A tryptophan on one helix is the landmark of this site, with a valine and a histidine about a turn away and several lysines and arginines nearby. The target is a winged helix-turn-helix domain-containing protein from an unclassified Nocardioides, possibly just one domain of it, and the binder is a nanobody.

Target sequence: MIEVQDVRLDPDGRRAWRGEEEITFSRKEFDLVHALIARAGDIVTREELMRDVWHASFWTSSKTIDVHLGWVRRKLGDDSRRPHLISTIRGKGLRFETR

Starting nanobody: QVKLQESGGGLVQPGGSLRLSCASSVPISRFNVLGWYRQAPGKQRELVAGIDSDDDTHYADSVKGRFTISRDDAKNTVFLQMNSLTTEDTAVYYCNAIQDRGSSFYEYWGQGTQVTVSS

Predicted starting complex, target first:
């Protein structure tokens, strides 16, 4: 179980919560959140995300990552309570924020 | 030259159903993400549903359980099945496709099809 702020993730059960509410992620959405929250506070590069979430043998650009990130942010409710759970670090990557 | 053409819109009563189609002039297998967006008068365009190359799907909360996105690669077509329609679903619906090119991408939009739900 990984917990950062009020987000909890169970990698073995593939389950996630925001506060009391369970969040149902698609496979790619879950894998994206997992890759970021497992390294919360650190920058995860877009190159690492392409390798780890979209497979090393299949090239995916920044735009596909950004679309899935937008889907994740909507499910996490990023515009109402926690506007800064996942930050874009210009020129470097994404970071799951610790506070 | 990529072209996306929506069809299947129209006037329908509340509780009714419509099936939207988006035909592509190129194989849809070349796109990384396909989606449906809608825009009601005076509102911002919003995501309705998306589907990626692995058939992972995403739905807006307002349509979850009522709408289904699907794709038919043999027909180069993306579909949106819309059930249990309400007046809040009245909008122009747009097909969208994204093709990644390494550090850049192309984004394509259809011209839209009107859906009107009215009693």
């Amino acid at each position: 179980m990984i917990e950062v702020q009020d987000v909890r993730l169970d990698p073995d059960g593939r389950r996630a919560w925001r506060g009391e509410e369970e969040i149902t992620f698609s496979r790619k959405e879950f894998d994206l959140v997992h890759a970021l929250i497992a390294r919360a506070g650190d920058i995860v590069t877009r190159e690492e995300l392409m390798r780890d979430v979209w497979h090393a043998s299949f090239w995916t650009s920044s735009k596909t990552i950004d679309v899935h990130l937008g889907w994740v942010r909507r499910k996490l409710g990023d515009d109402s309570r926690r506007p800064h759970l996942i930050s874009t670090i210009r020129g470097k990557g994404l970071r799951f924020e610790t506070r | 030259q990529v072209k996306l053409q929506e069809s299947g819109g129209g006037l329908v009563q509340p509780g009714g159903s419509l099936r939207l189609s988006c035909a592509s002039s190129v194989p849809i297998s070349r796109f990384n993400v396909l989606g449906w967006y809608r825009q009601a008068p005076g509102k911002q365009r919003e995501l309705v549903a998306g589907i990626d190359s692995d058939d992972d799907t995403h739905y807006a909360d307002s349509v979850k359980g009522r709408f289904t996105i699907s794709r038919d690669d043999a027909k180069n077509t993306v579909f949106l099945q819309m059930n249990s329609l309400t007046t809040e679903d009245t909008a122009v619906y747009y097909c969208n496709a994204i093709q990644d090119r390494g550090s850049s991408f192309y984004e394509y939009w259809g011209q839209g099809t009107q859906v009107t739900v009215s009693s």

All structures here are computed, and so is every verdict on whether binding rises, falls or holds; nothing is measured. Residues are numbered sequentially along each chain, not by an antibody scheme. Mutations are always in the nanobody and are made in the parent, meaning the best design so far.

## Design 1

Q: What do S53D and D56G do in CDR2?

A: They are expected to enhance affinity, and this design becomes the parent. Ser53 has no lasting contact, whereas Asp53 forms a salt bridge with the target's Lys28. Asp56 lies against that lysine and hydrogen-bonds to its backbone, while Gly56 only grazes the target's Ser26 and Trp71. Elsewhere, the binder's Leu47 leaves the target's Arg74, and its Asp100 trades a hydrogen bond for packing at the target's Thr64. Moving the negative charge may suit this basic patch, but neither mutation can be credited alone.

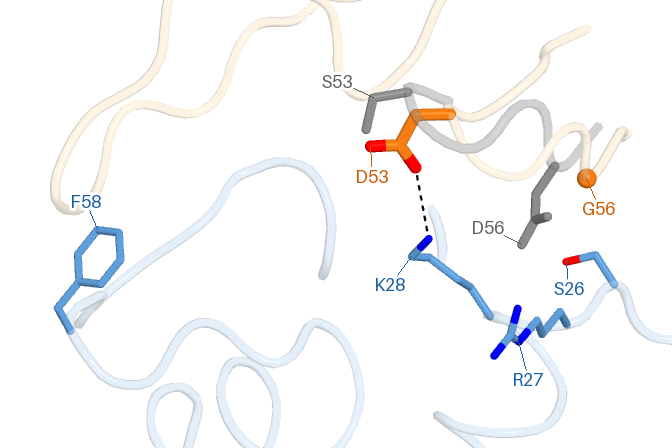
S53D and D56G near the target's Ser26, Arg27 and Lys28, with old side chains gray, new ones orange and target residues blue. The close-ups each come from a single predicted structure, whose polar contacts are dashed; only those that persist from model to model count as bonds in the text.

## Design 2

Q: How does the parent respond to D52A in CDR2 with D100N in CDR3?

A: Computed binding goes down sharply. In the parent, Asp52 rests on the target's His68 and hydrogen-bonds to it, while Asp100 lies against the target's Thr64 and bonds to its backbone. The variant has no reliable placement. Alanine cannot make the side-chain bond and asparagine lacks the charge, so either could be responsible.

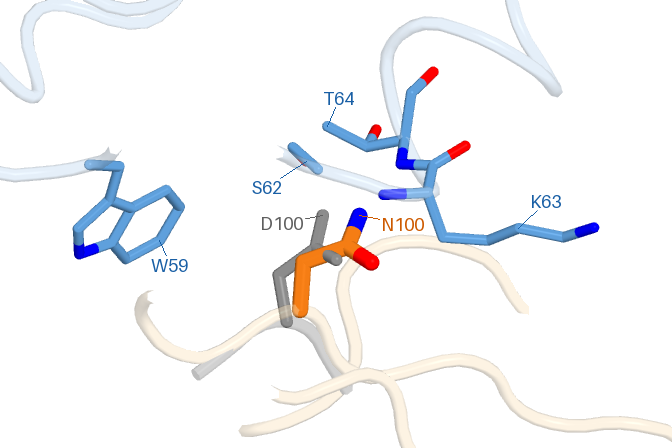
D100N laid onto the parent's pose, beside the target's Trp59, Lys63 and Thr64.

## Design 3

Q: What follows from S103Y in CDR3?

A: Predicted affinity is essentially unchanged, and the parent stays. Ser103 only brushes the target's Thr60 and Ser61, while Tyr103 packs against its Trp59. Aromatic rings often pair well, but this added contact brings no evident benefit.

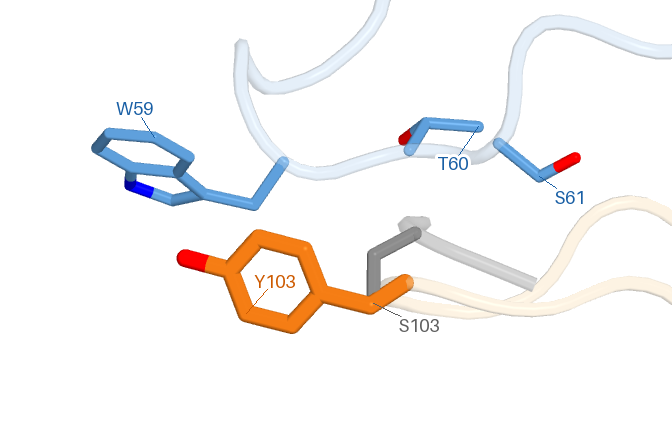
S103Y beside the target's Trp59, Thr60 and Ser61.

## Design 4

Q: What happens with G56N in CDR2 and I98L in CDR3?

A: The result is a large predicted loss. The parent's Gly56 skims the target's Ser26 and Trp71, and its Ile98 leans on the target's Lys63. With a side chain added at one position and the branch moved at the other, no convincing complex emerges. Either could disturb the fit, and the pair does not tell us which.

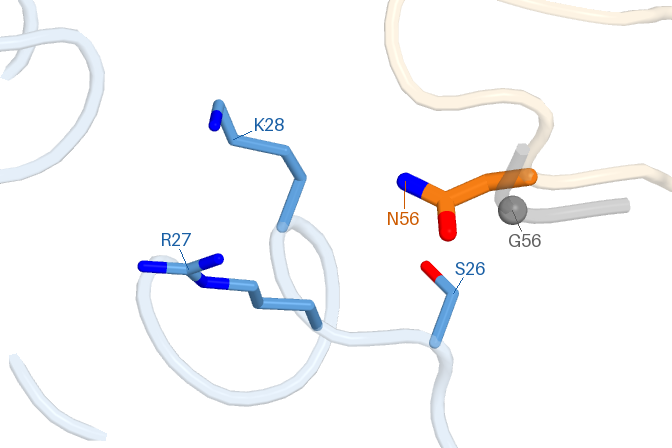
G56N near the target's Ser26, Arg27 and Lys28.

## Design 5

Q: How do G50T in CDR2 and D100S in CDR3 fare?

A: The modelled interface deteriorates badly, leaving no dependable pose. Gly50 just reaches the target's Trp71, so threonine may crowd the ring. Serine is shorter than Asp100 and uncharged, and may miss the backbone of the target's Thr64. The two effects cannot be separated here.

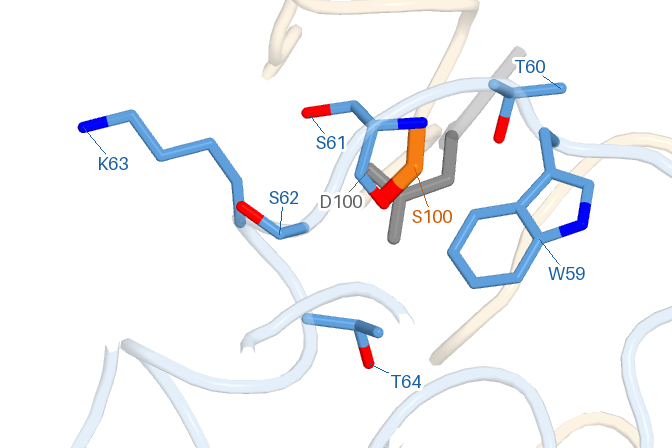
D100S beside the target's stretch from Trp59 to Thr64.

## Design 6

Q: What is the effect of D52N and D54Q, which turn two CDR2 acids into amides?

A: They are expected to reduce affinity greatly. In the parent, Asp52 hydrogen-bonds to the target's His68 and Asp54 forms a salt bridge with its Arg27. The variant's position is uncertain. Amides can hydrogen-bond but cannot form salt bridges, so this basic surface may need one or both charges.

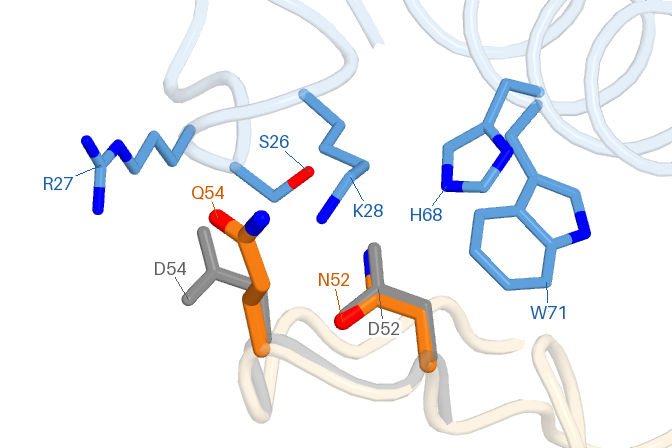
D52N and D54Q laid onto the parent's pose, near the target's Arg27, Lys28 and His68.

## Design 7

Q: What does D100I do on its own in CDR3?

A: Computed binding falls steeply, and no trustworthy pose remains. Isoleucine could offer packing, but it cannot replace the hydrogen bond from the Asp100 side chain to the backbone of the target's Thr64. This single mutation shows that the position matters. Since the designs carrying asparagine and serine also fare badly, the carboxylate itself is probably what counts.

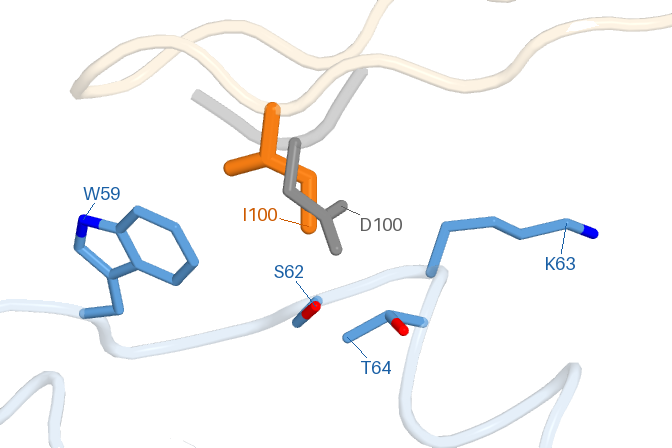
D100I laid onto the parent's pose, beside the target's Ser62, Lys63 and Thr64.

## Design 8

Q: What comes of V33I in CDR1 together with G50R in CDR2?

A: A large predicted loss follows. The parent's Val33 packs against the target's Val67 and Trp71, with Gly50 at the edge of the same tryptophan. The variant finds no reliable arrangement. Isoleucine adds a single carbon, whereas arginine brings much bulk and a positive charge to an already basic site. That makes G50R the likelier cause, though this pair alone cannot prove it.

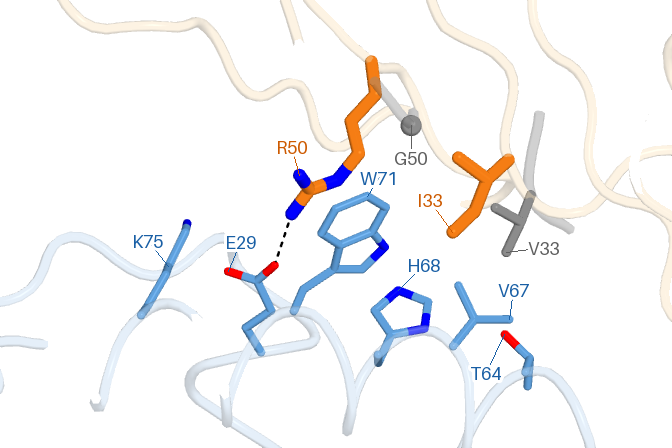
V33I and G50R near the target's Val67, His68 and Trp71.

## Design 9

Q: What does an aromatic ring from D52F do in CDR2?

A: It is expected to reduce affinity severely. Asp52 both touches and hydrogen-bonds to the target's His68, while the Phe52 variant cannot be placed with confidence. Phenylalanine is larger and has no polar group to offer. Taken with the alanine and asparagine designs, this suggests a need for a compact, charged hydrogen-bond acceptor.

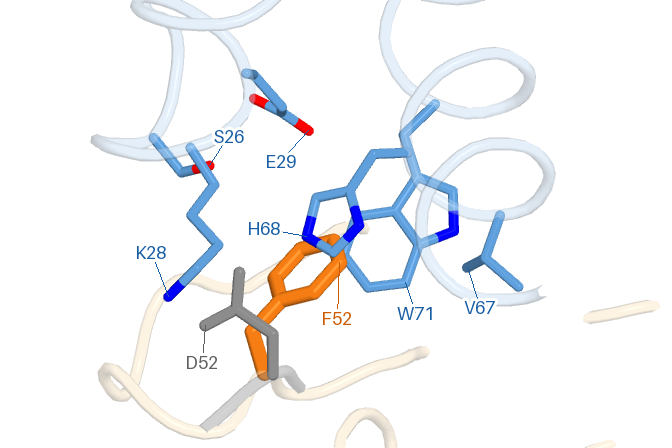
D52F laid onto the parent's pose, near the target's Lys28, His68 and Trp71.

## Design 10

Q: How does CDR2 take G50F and D52W together?

A: The modelled interface deteriorates greatly, and no clear binding mode survives. Large rings replace Gly50, beside the target's Trp71, and Asp52, the partner of its His68. Crowding is plausible, but losing Asp52 could be enough, so this says little about position 50.

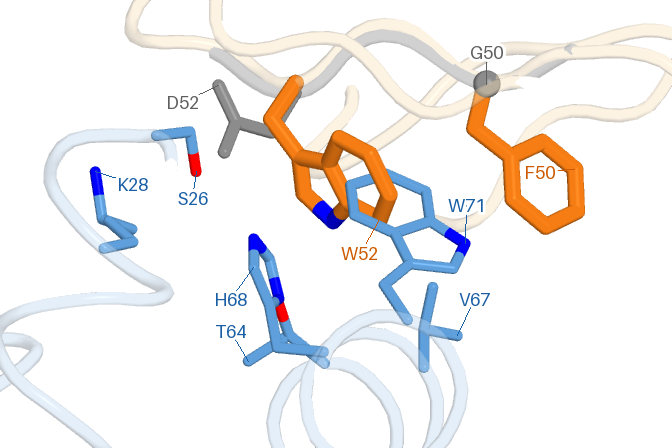
G50F and D52W laid onto the parent's pose, near the target's Val67, His68 and Trp71.

## Design 11

Q: What does I28V change in CDR1?

A: Computed binding holds about level, and the parent is retained. Neither isoleucine nor valine at this binder position keeps in contact with the target, which probably explains why trimming a carbon matters so little.

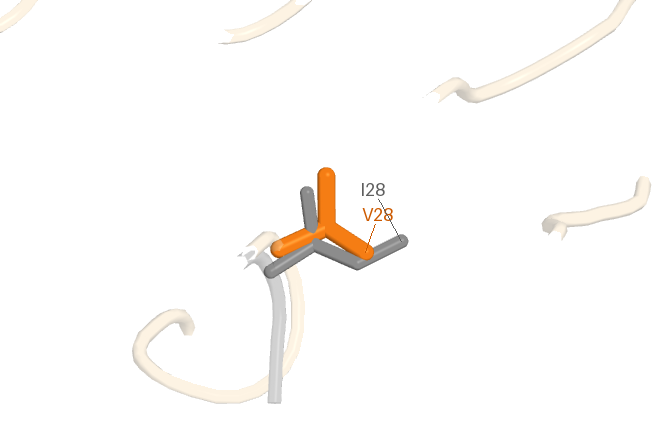
I28V, with no target residue close enough to be drawn.

## Design 12

Q: What happens when V33I is made alone in CDR1?

A: There is a predicted gain, and this design becomes the parent. Ile33 packs against the same target residues as valine, Val67 and Trp71, and its extra carbon may fill that hydrophobic patch more fully. The binder's Asp100 also shifts its packing from the target's Thr64 to Lys63. The result points to G50R as the trouble in design 8.

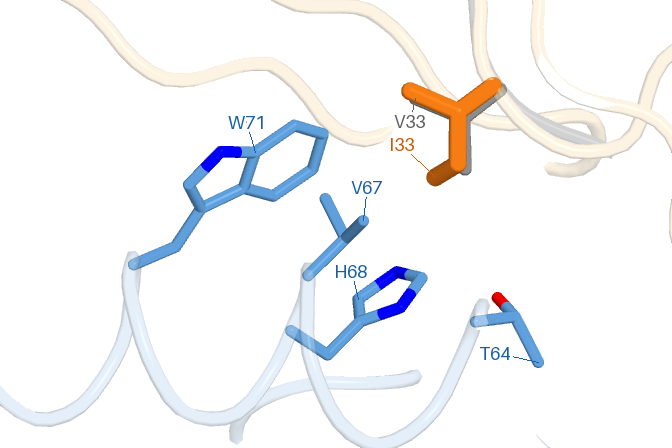
V33I beside the target's Thr64, Val67, His68 and Trp71.

## Design 13

Q: What does I33G do at that same position?

A: Computed binding drops a long way, with no credible pose. Glycine removes the side chain that covers the target's Val67 and Trp71, and it may also loosen the loop. The order of isoleucine, valine and then glycine fits a need for enough hydrophobic bulk.

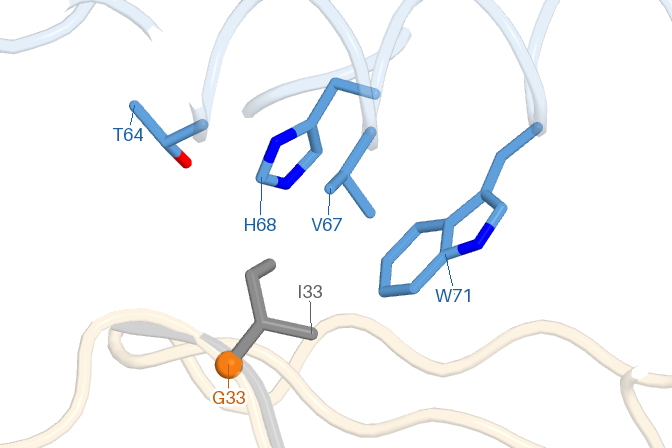
I33G laid onto the parent's pose, beside the target's Val67, His68 and Trp71.

## Design 14

Q: What results from replacing two glycines, with G56V in CDR2 and G102Q in CDR3?

A: The predicted loss is large. In the parent, Gly56 lightly touches the target's Ser26 and Trp71, and Gly102 makes a backbone-to-backbone hydrogen bond with its Ser61. The variant's placement is unresolved. New side chains could crowd the target or restrict either loop, and the blame cannot be assigned from this design.

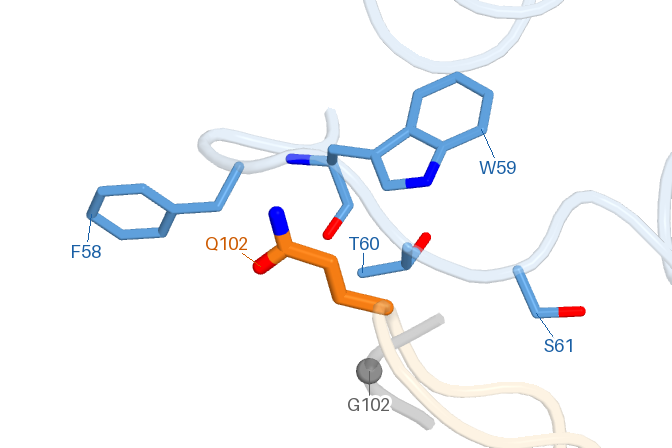
G102Q laid onto the parent's pose, near the target's Trp59, Thr60 and Ser61.

## Design 15

Q: How does G102V fare alone in CDR3?

A: Predicted affinity stays about the same, so the parent is unchanged. Val102 packs against the target's Trp59 in place of glycine's backbone bond to Ser61. The binder's Arg101 and Ser103 pick up backbone bonds with the target's Ser61 and Trp59, respectively, which may compensate. Position 102 can evidently carry a side chain. Suspicion in design 14 therefore shifts toward G56V, although glutamine is not tested alone.

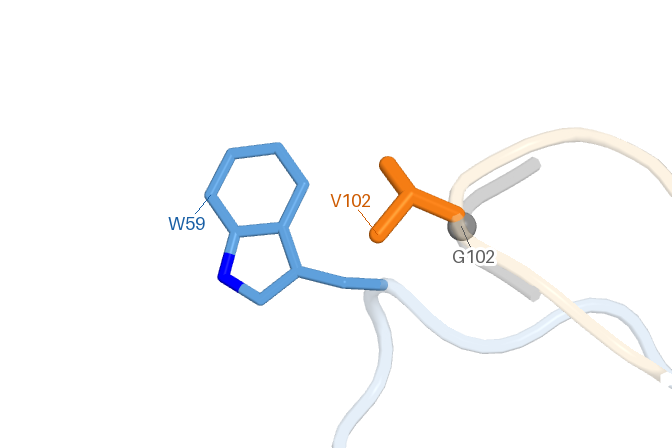
G102V beside the target's Trp59.

## Design 16

Q: What do G56D and H58V do together in CDR2?

A: They are expected to reduce affinity sharply, and no pose is well supported. The parent's His58 lies against the target's Trp71 and Arg74, which a short valine may not reach. Aspartate replaces the lightly contacting Gly56, restoring the starting residue but now with Asp53 nearby. Lost ring packing and crowded negative charges are both possible explanations.

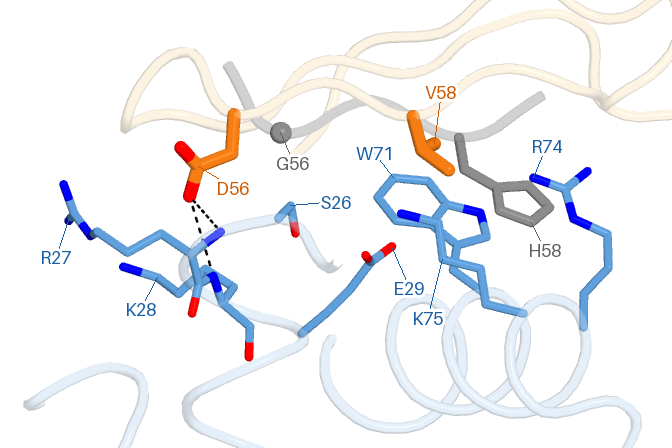
G56D and H58V near the target's Lys28, Trp71 and Arg74.

## Design 17

Q: What is the effect of G102P and S104R in CDR3?

A: The modelled interface improves, and this design becomes the parent. Pro102 keeps the backbone bond to the target's Ser61, packs against its Trp59 and adds backbone hydrogen bonding with its Thr60. Arg104 bonds to the target's Ser61 through its backbone, just as serine does. The binder's Asp100 gains packing on the target's Trp59 and Thr64 while losing it on Ser61. Proline may hold the loop in a suitable shape, but its share cannot be separated from arginine's.

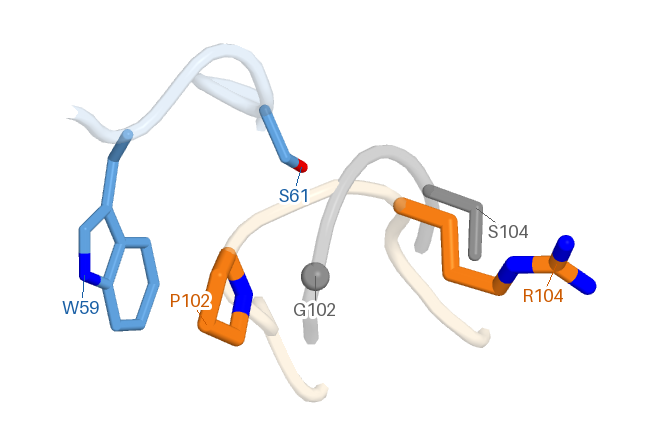
G102P and S104R beside the target's Trp59 and Ser61.

## Design 18

Q: What follows from D100R and F105Y in CDR3?

A: Computed binding goes down markedly, and the parent is kept. Asp100 hydrogen-bonds to the target's Ser61 and the backbone of Lys63 and Thr64, whereas Arg100 gives these up and rests against its Met50. Tyr105 keeps phenylalanine's packing on the target's Lys63 and also touches Ser61.

The binder's Pro102 and Arg104 lose their bonds to that serine, and Asp54 stops packing on the target's Arg27. New contacts, from Ile33 to the target's Thr64 and His68 and from Asp53 to its Lys28, apparently do not compensate. Given design 7, the charge reversal is the likelier cause, though F105Y is not tested alone.

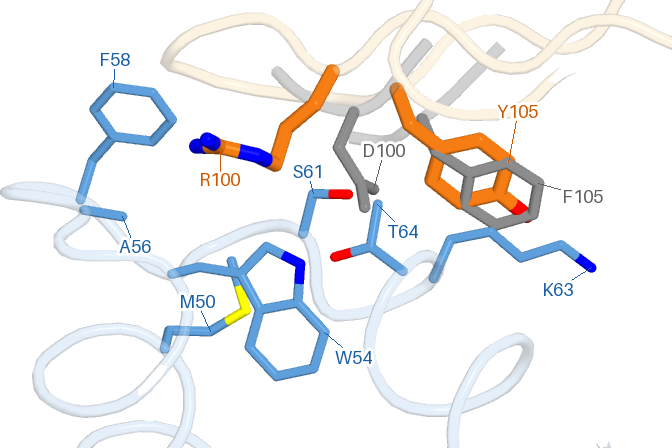
D100R and F105Y near the target's Met50, Ser61, Lys63 and Thr64.

## What this target wants

The best overall is design 17, which carries V33I, S53D, D56G, G102P and S104R. Its predicted binding is far better than the starting nanobody's, though confidence in the modelled interface is only moderate.

Final nanobody: QVKLQESGGGLVQPGGSLRLSCASSVPISRFNILGWYRQAPGKQRELVAGIDDDDGTHYADSVKGRFTISRDDAKNTVFLQMNSLTTEDTAVYYCNAIQDRPSRFYEYWGQGTQVTVSS

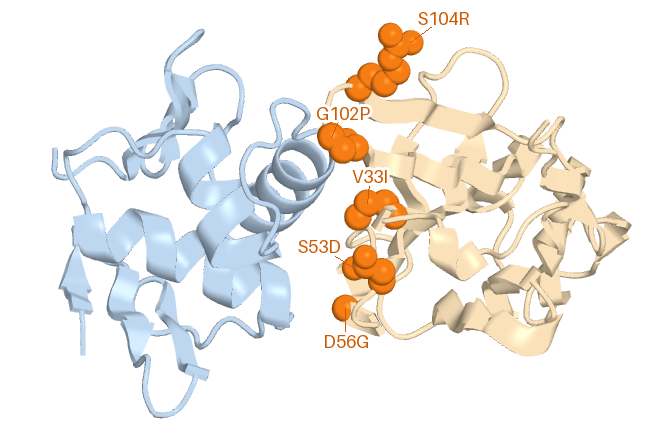
The final complex, with the target pale blue, the binder pale orange and side chains that differ from the start as orange spheres.

The predictions favor a hydrophobic contact flanked by acidic side chains. Binder position 33 does best with isoleucine against the target's Val67 and Trp71. Asp52, facing the target's His68, and Asp100, facing its Ser61 and the backbone of Lys63 and Thr64, are the clearest residues to preserve, since every design replacing either suffers a large predicted loss.

Around them, the binder's Asp54 forms salt bridges with the target's Arg27 and Lys28, and framework Asp61 forms one with its Arg74. The binder's His58 lies against the target's Trp71 and Arg74, while Ile98 and Phe105 rest on its Lys63. None of these is mutated alone, so their individual weight is uncertain. Asp53 arrives in a predicted gain, but its salt bridge is absent from the final model.

In CDR3, the predictions favor Pro102 together with Arg104, which keep backbone bonds to the target's loop from Trp59 to Ser61. Simply adding a contact with that tryptophan brings no computed gain. They argue against removing the key negative charges or stripping the side chain from binder position 33. Glycine is also the safer choice at binder positions 50 and 56, although that evidence comes only from paired mutations.